# Fitting a minibinder to a TonB C-terminal domain-containing protein

A phenylalanine sits in a loop of the target, two places before an aspartate, so a large nonpolar ring and a negative charge lie close together. The target is a TonB C-terminal domain-containing protein from Bacteroidota, possibly a single domain of it, and the binder is a three-helix protein of 78 residues.

Target sequence: MKHIFYILFLLPILFSCQSEKAVNVYPNQVGDIELDEKLDDSNFKKCFVDPFSFQYYNFDGFQYKGEKLEIEKKLERSNLISDKNSTGYITIRFVVNCEGKTGMFRVQQMDENYKEKVFDKKFINQLLDFTKSLNGWIPQEYLGIKINYYQYLTFKIKDGKVSEILP

Starting binder: SESGMERVERLLEQAKPEDEDLVERLAEKFEEKFVALIKKMQKKGDDADKLLEEYMKEKEKLLQRFADELERELEKRQ

Modelled complex:
Amino acid sequence: MKHIFYILFLLPILFSCQSEKAVNVYPNQVGDIELDEKLDDSNFKKCFVDPFSFQYYNFDGFQYKGEKLEIEKKLERSNLISDKNSTGYITIRFVVNCEGKTGMFRVQQMDENYKEKVFDKKFINQLLDFTKSLNGWIPQEYLGIKINYYQYLTFKIKDGKVSEILP
Amino acid sequence: SESGMERVERLLEQAKPEDEDLVERLAEKFEEKFVALIKKMQKKGDDADKLLEEYMKEKEKLLQRFADELERELEKRQ
């Protein structure tokens, strides 16, 4: 598979077959996150890469020190509280840059059937603040090149509490 | 007039199955050069628009050199 490099850099149409790009699991969560100057932290910057070869990049699981368990421990210590009848999913998708810093956060809220739902705004902000506070993301390289990557956390909400962090 | 990318695509379409090892060796040689170019841009850590313009200019030069060498080596096999 030594042709992967020049396919990646020379034939951009084919590069979508080489990365661990997200399959359409949830509506509105695939594709590049476009900068929103009103929403996004102006101090967050993505590292330079070839724009035609690195439009998406996702990894399975968690690229975080201590992996899922460490994130779960931090969540438990945060004592997050929601309204008592909310059930569904809250997914927060973001960019991790080549320094392990995070930015460009996007939130999707869904019911048990993955249909649009609106959770309490205070609770959403708490989960967003929790996600922003995570500082153990591991910088990644591909072919010796420092890269940016997409990460997501899906919070499964049951009776107003986070019951599970997915994947 | 023909971009480096277009030249490389055309030459790869003309290559025969027996040329596969040659194409791979040349691709590996130029892979190191493309990686080095990207690392050089990352080290500058500056204005993204200015970096992109410089990168695309240098990338085009590398693609033309790759195409030149690919064309020469394939012609030797004719």
């Amino acid at each position: 598979m030594k042709h992967i490099f020049y396919i990646l850099f020379l034939l951009p149409i084919l590069f979508s077959c080489q990365s661990e790009k997200a399959v359409n699991v949830y509506p509105n969560q695939v594709g590049d996150i476009e900068l929103d100057e009103k929403l996004d932290d102006s101090n967050f910057k993505k590292c330079f890469v070839d724009p035609f070869s690195f439009q998406y990049y996702n990894f399975d699981g968690f690229q975080y020190k201590g992996e899922k368990l460490e994130i779960e421990k931090k969540l438990e210590r945060s004592n997050l509280i929601s309204d008592k009848n909310s059930t569904g999913y809250i997914t927060i998708r973001f960019v991790v840059n080549c320094e392990g810093k995070t930015g460009m956060f996007r939130v999707q809220q869904m019911d048990e059937n993955y249909k649009e739902k609106v959770f309490d705004k205070k609770f959403i902000n708490q989960l967003l603040d929790f996600t922003k506070s995570l500082n153990g993301w591991i910088p990644q390289e591909y072919l010796g090149i420092k890269i940016n990557y997409y990460q997501y956390l899906t919070f499964k909400i049951k009776d107003g509490k986070v019951s599970e962090i997915l994947p | 007039s023909e971009s480096g990318m277009e030249r490389v695509e055309r030459l790869l379409e003309q290559a025969k199955p027996e040329d596969e090892d040659l194409v791979e060796r040349l691709a590996e040689k130029f892979e190191e050069k493309f990686v080095a170019l990207i690392k050089k841009m990352q080290k500058k850590g500056d204005d993204a628009d200015k970096l992109l313009e410089e990168y695309m200019k240098e990338k085009e030069k590398l693609l033309q050199r790759f195409a030149d060498e690919l064309e020469r080596e394939l012609e030797k096999r004719q």

All structures and binding changes here come from computation, with no laboratory measurement.

At the start, binder M41, Q42, L51 and Y55 gather around that phenylalanine, target F48. Binder Y55 and K59 engage the aspartate, target D50, while binder V35 and I38 rest against target I145. Each mutant is compared with the current lead, initially this design. Residues belong to the binder unless labelled as the target's.

## 1. E28->A, F34->V, Q42->L

Predicted binding is far weaker with these helix 2 mutations, and no reliable pose emerges. In the lead, F34 touches target F5, and Q42 hydrogen-bonds to the backbone of target F48 and K46. A leucine side chain cannot make those bonds, a plausible cause that this triple mutant does not isolate.

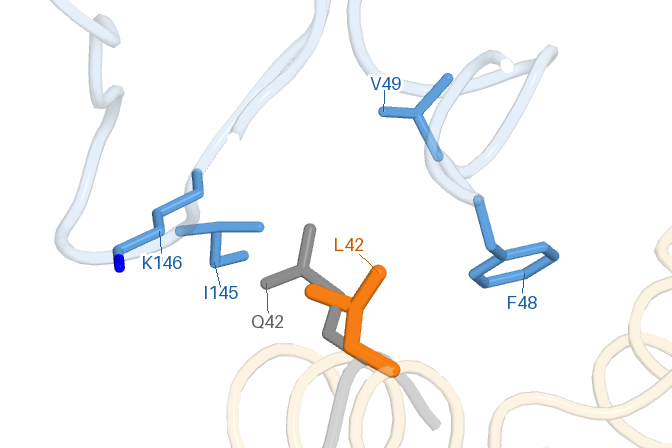
Q42->L beside target F48, V49, I145 and K146, with the old side chain gray, the new one orange and target residues blue. In every panel, a dashed line is a polar contact in that particular model; the text goes by what most predictions agree on, which may be fewer bonds.

## 2. S1->P, E28->K, F34->K

The calculation is essentially indifferent, and the lead stays. Positions 1 and 28 have no lasting contact before or after. In a shifted pose, position 34 gives up target F5 and only grazes target L14 and D50, suggesting that the ring's original contact is dispensable.

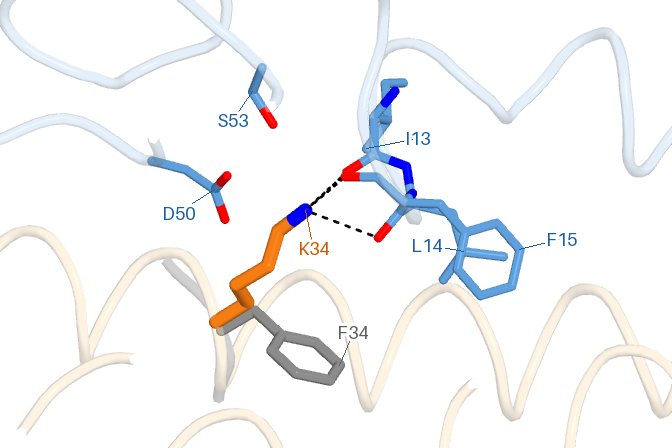
F34->K near target I13, L14, F15 and D50, with the old binder laid onto the new pose.

## 3. E24->Q, F34->H, V35->I

This combination is computed to be unfavorable. As the pose moves, position 24 loses target H3, yet H34 hydrogen-bonds to target D50, I35 reaches target L143 as well as I145, and F30 meets target F9. The contacts do not readily explain the loss.

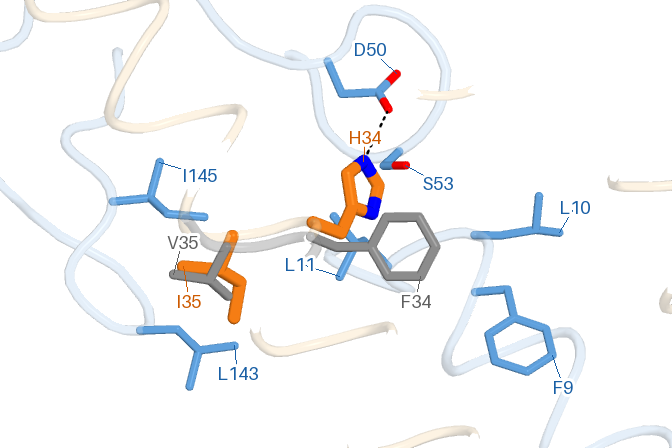
V35->I and F34->H with target F9, D50, L143 and I145.

## 4. K39->R

Predicted binding is about the same, so the mutation is not kept. Lysine brushes target G144, whereas arginine hydrogen-bonds to its backbone in a shifted pose. The new bond may merely replace one to water.

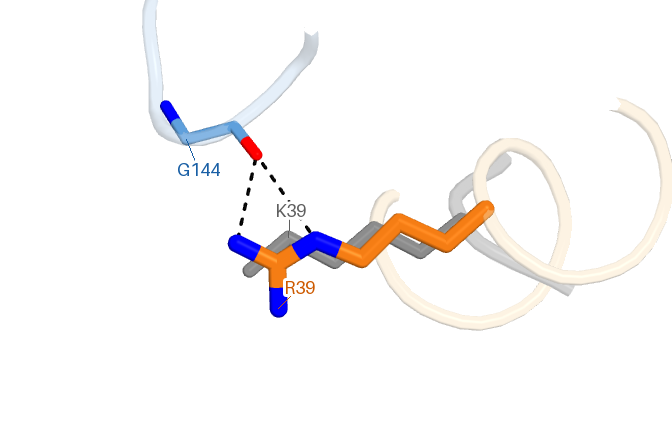
K39->R beside target G144.

## 5. F34->M, Q42->K, L52->F

The result is a large predicted loss, and the binder cannot be placed with confidence. The original residues touch target F5, F48 and P51, respectively. Both mutants that replace Q42 have now lost a defined pose, which hints that its backbone-binding amide matters, although both carry other mutations.

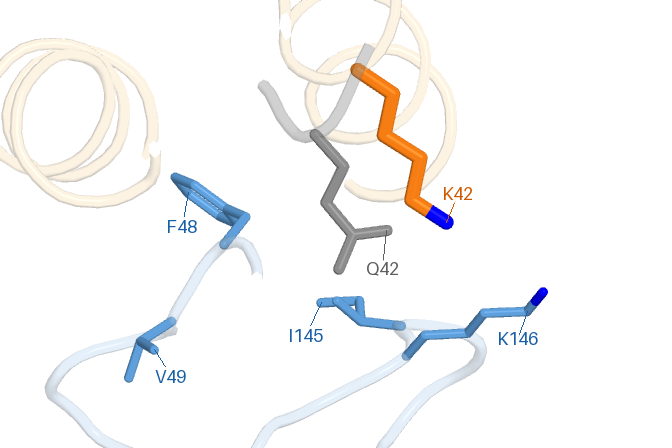
Q42->K with target F48, V49, I145 and K146.

## 6. E31->L, V35->L, M41->Y

The calculation favors this mutant, which becomes the current lead. L35 spans target L143 and I145, where valine reached only the latter. Y41 keeps the contact with target F48, now ring against ring, and position 31 remains peripheral.

The pose shifts, bringing M5, F30 and I38 against target F15, L14 and D50, respectively. Fuller nonpolar packing may explain the gain, but no single mutation can claim it.

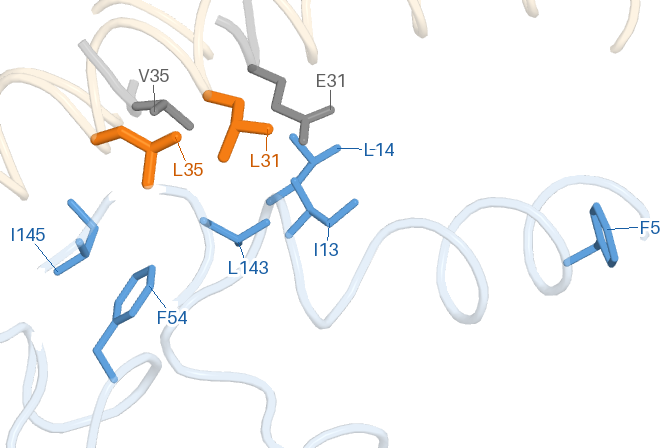
V35->L and E31->L with target F5, I13, L143 and I145.

## 7. E28->G, D46->Y, L52->K

Predicted binding is stronger, and all three mutations are carried forward. D46, in the loop between helices 2 and 3, had no stable partner. Y46 lies against target K45, K46, C47 and E99 and hydrogen-bonds to the last. In the adjusted pose, D47 also forms a backbone-to-backbone hydrogen bond with target K46.

Position 52 still touches target P51, and position 28 stays out of contact. The tyrosine is the most visible change, which does not establish it as the cause.

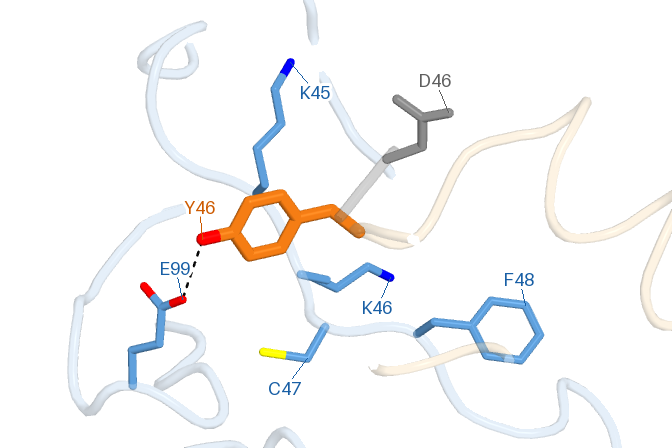
D46->Y with target K45, K46, C47, F48 and E99.

## 8. Y46->S

The predicted effect is neutral, and the lead keeps Y46. Serine loses all the tyrosine's contacts, and D47 lets go of target K46. The previous gain may therefore owe more to removing aspartate near target E99, or to the accompanying mutations.

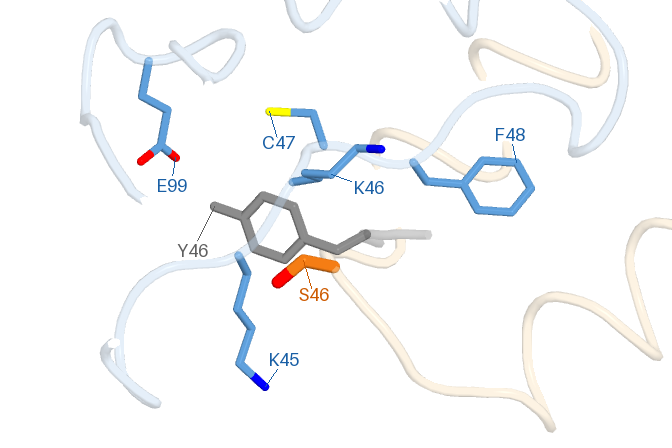
Y46->S with target K45, K46, C47, F48 and E99.

## 9. F30->V, D47->Q, K59->P

These mutations are strongly disfavored by the calculation and leave no trustworthy pose. In the lead, F30 has no consistent contact, D47 holds target K46, and K59 forms a salt bridge with target D50. Proline removes that positive charge and probably distorts helix 3, making it the likeliest contributor.

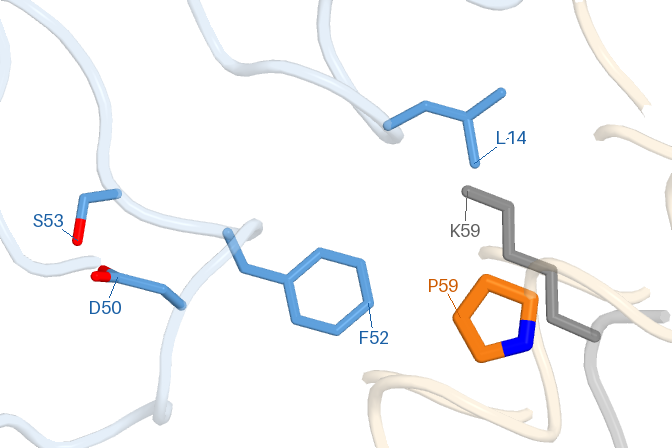
K59->P near target L14, D50, F52 and S53.

## 10. E13->Q

Predicted binding hardly moves, and the lead is unchanged. Neither side chain at this helix 1 position steadily contacts the target, so the charge probably matters little.

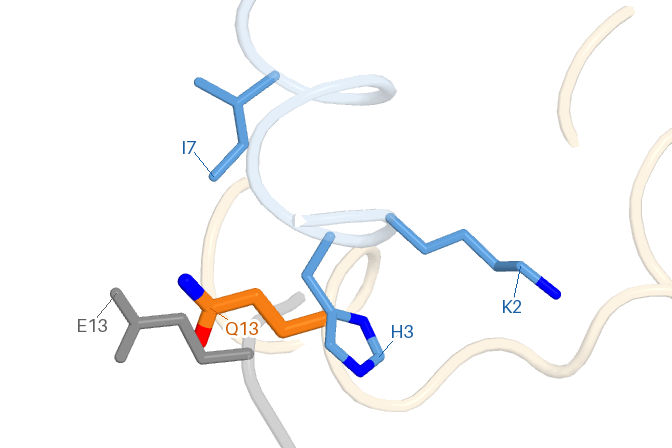
E13->Q with target K2, H3 and I7.

## 11. L12->I, L31->D, L35->F

The predicted effect is sharply negative. F35 retains target L143 and I145, but the pose shifts and K52 leaves target P51. I12 and D31 pick up target I4 and I7, and D47 gains a salt bridge with target K46. The ring may be too bulky at 35, or a carboxylate at 31 may suit its nonpolar neighbor poorly.

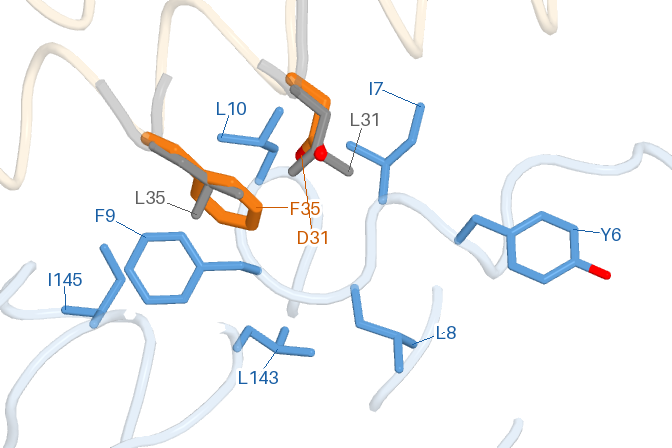
L35->F and L31->D with target I7, L143 and I145.

## 12. L35->V, I38->V, Y46->G

Shrinking these side chains brings a large predicted loss. Position 35 loses target L143, position 38 loses target D50 and F54, and K39 slips off target I145 as the pose moves. The loop contacts at 46 and 47 also vanish, but mutant 8 tolerates that, so thinner helix 2 packing is the more likely cause.

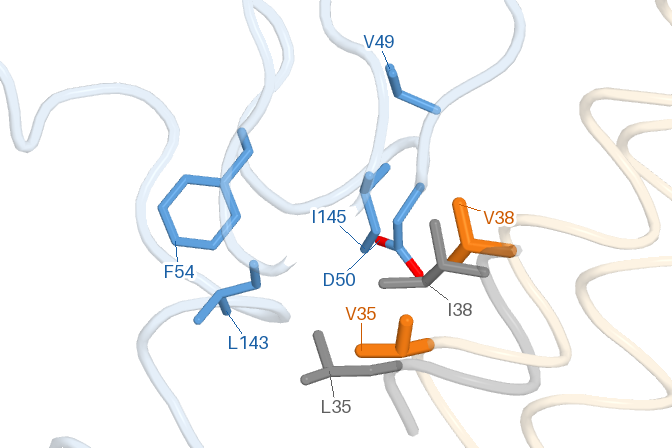
I38->V and L35->V with target D50, F54, L143 and I145.

## 13. E20->K, K52->L, K59->I

This set is computed to be highly unfavorable. Position 20 only skims the target's N-terminus either way, and L52 keeps target P51. M56 loses that proline, while F30 gains target F9. The clearest chemical change is that I59 cannot form the salt bridge with target D50, though the other mutations may contribute.

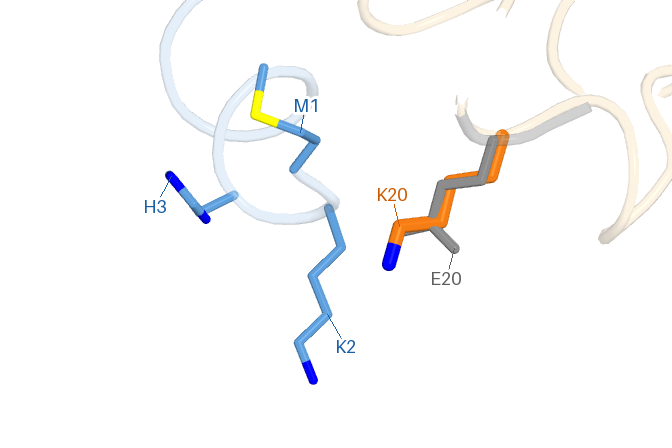
E20->K near target M1, K2 and H3.

## 14. K59->F

Predicted binding is weaker with this single mutation. Phenylalanine gives up the salt bridge to target D50 and finds no steady partner, and a new contact between V23 and target M1 does not compensate. This supports a role for the charge pair, consistent with the mutants carrying proline or isoleucine here.

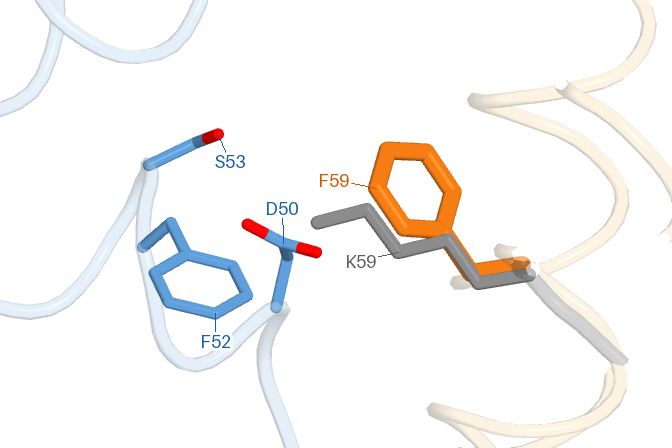
K59->F with target D50, F52 and S53.

## 15. E24->P

The calculation heavily disfavors this mutation. Neither residue has a lasting target contact, so contacts offer no explanation. Proline lacks the backbone NH that a helix uses for hydrogen bonding, and it may disturb helix 2.

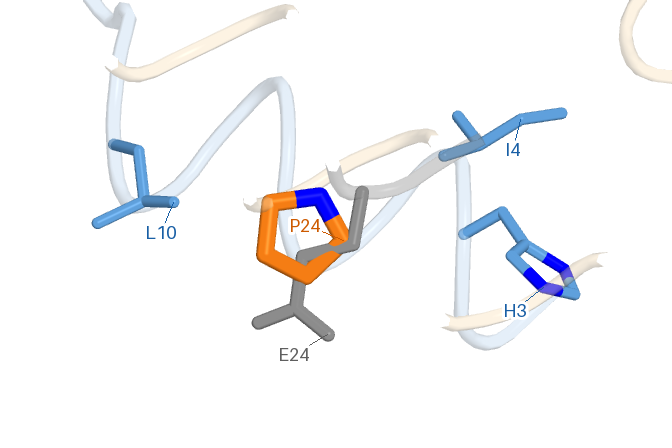
E24->P with target H3, I4 and L10.

## 16. Y46->G

There is no appreciable predicted change, and Y46 stays. The pose shifts, the contacts of positions 46 and 47 disappear, and L51 leaves target F48. As with serine, the tyrosine's contacts appear optional.

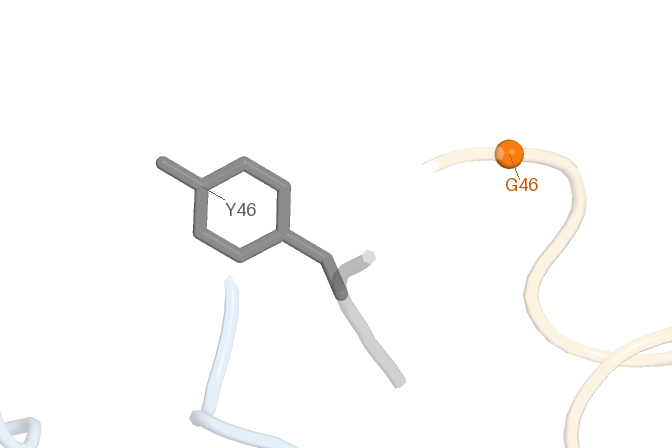
Y46->G with the old binder laid onto the new pose and no target residue close enough to draw.

## 17. A48->S

This mutation gives a predicted gain and is kept. Neither alanine nor serine steadily touches the target, so direct contacts do not account for it. The pose shifts, and serine might influence the shape of the loop leading into helix 3.

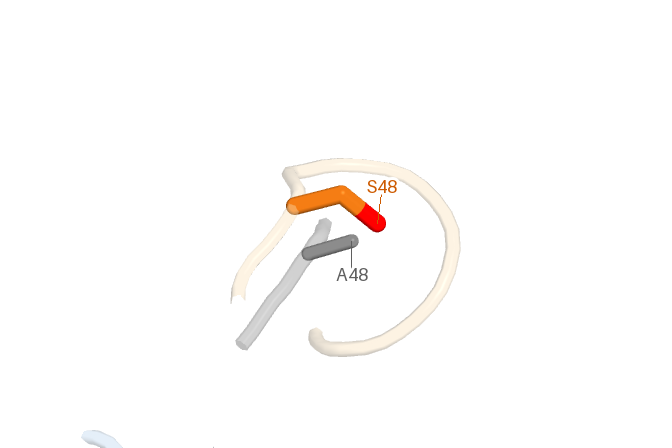
A48->S, with no target residue near enough to be shown.

## The final design

Mutant 17 is the best design overall, with predicted binding far stronger than at the start and a confidently modelled interface. It carries E28->G, E31->L, V35->L, M41->Y, D46->Y, A48->S and L52->K.

Final binder: SESGMERVERLLEQAKPEDEDLVERLAGKFLEKFLALIKKYQKKGYDSDKLKEEYMKEKEKLLQRFADELERELEKRQ

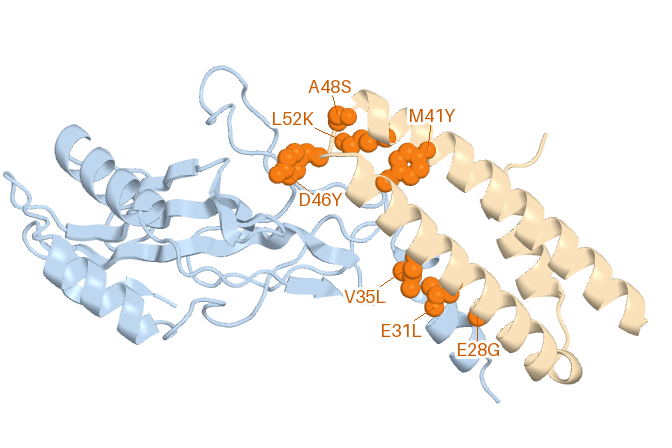
The final complex, with the target pale blue, the binder pale orange and side chains that differ from the start as orange spheres.

## What this target wants

The predictions favor a binder that surrounds target F48 and supplies polar partners to target D50. Y41, L51 and Y55 provide nonpolar surface for the ring, while the Q42 amide bonds to the nearby target backbone. Y55 and a positive K59 meet the aspartate, with K59 supported by a single mutation.

On helix 2, the favored designs have sizable aliphatic side chains: L35 against target L143 and I145, and I38 against target D50, F54 and I145. On helix 3, K52 and M56 cover target P51, and M56 also reaches target F52. In the binder's loop, serine is favored over alanine at 48, while 46 accepts tyrosine, serine or glycine.

The calculations argue against proline within the helices and nonpolar replacements for K59. With less certainty, because these mutations come in groups, they also disfavor replacing Q42, shrinking 35 and 38 together, and combining an aromatic ring at 35 with aspartate at 31.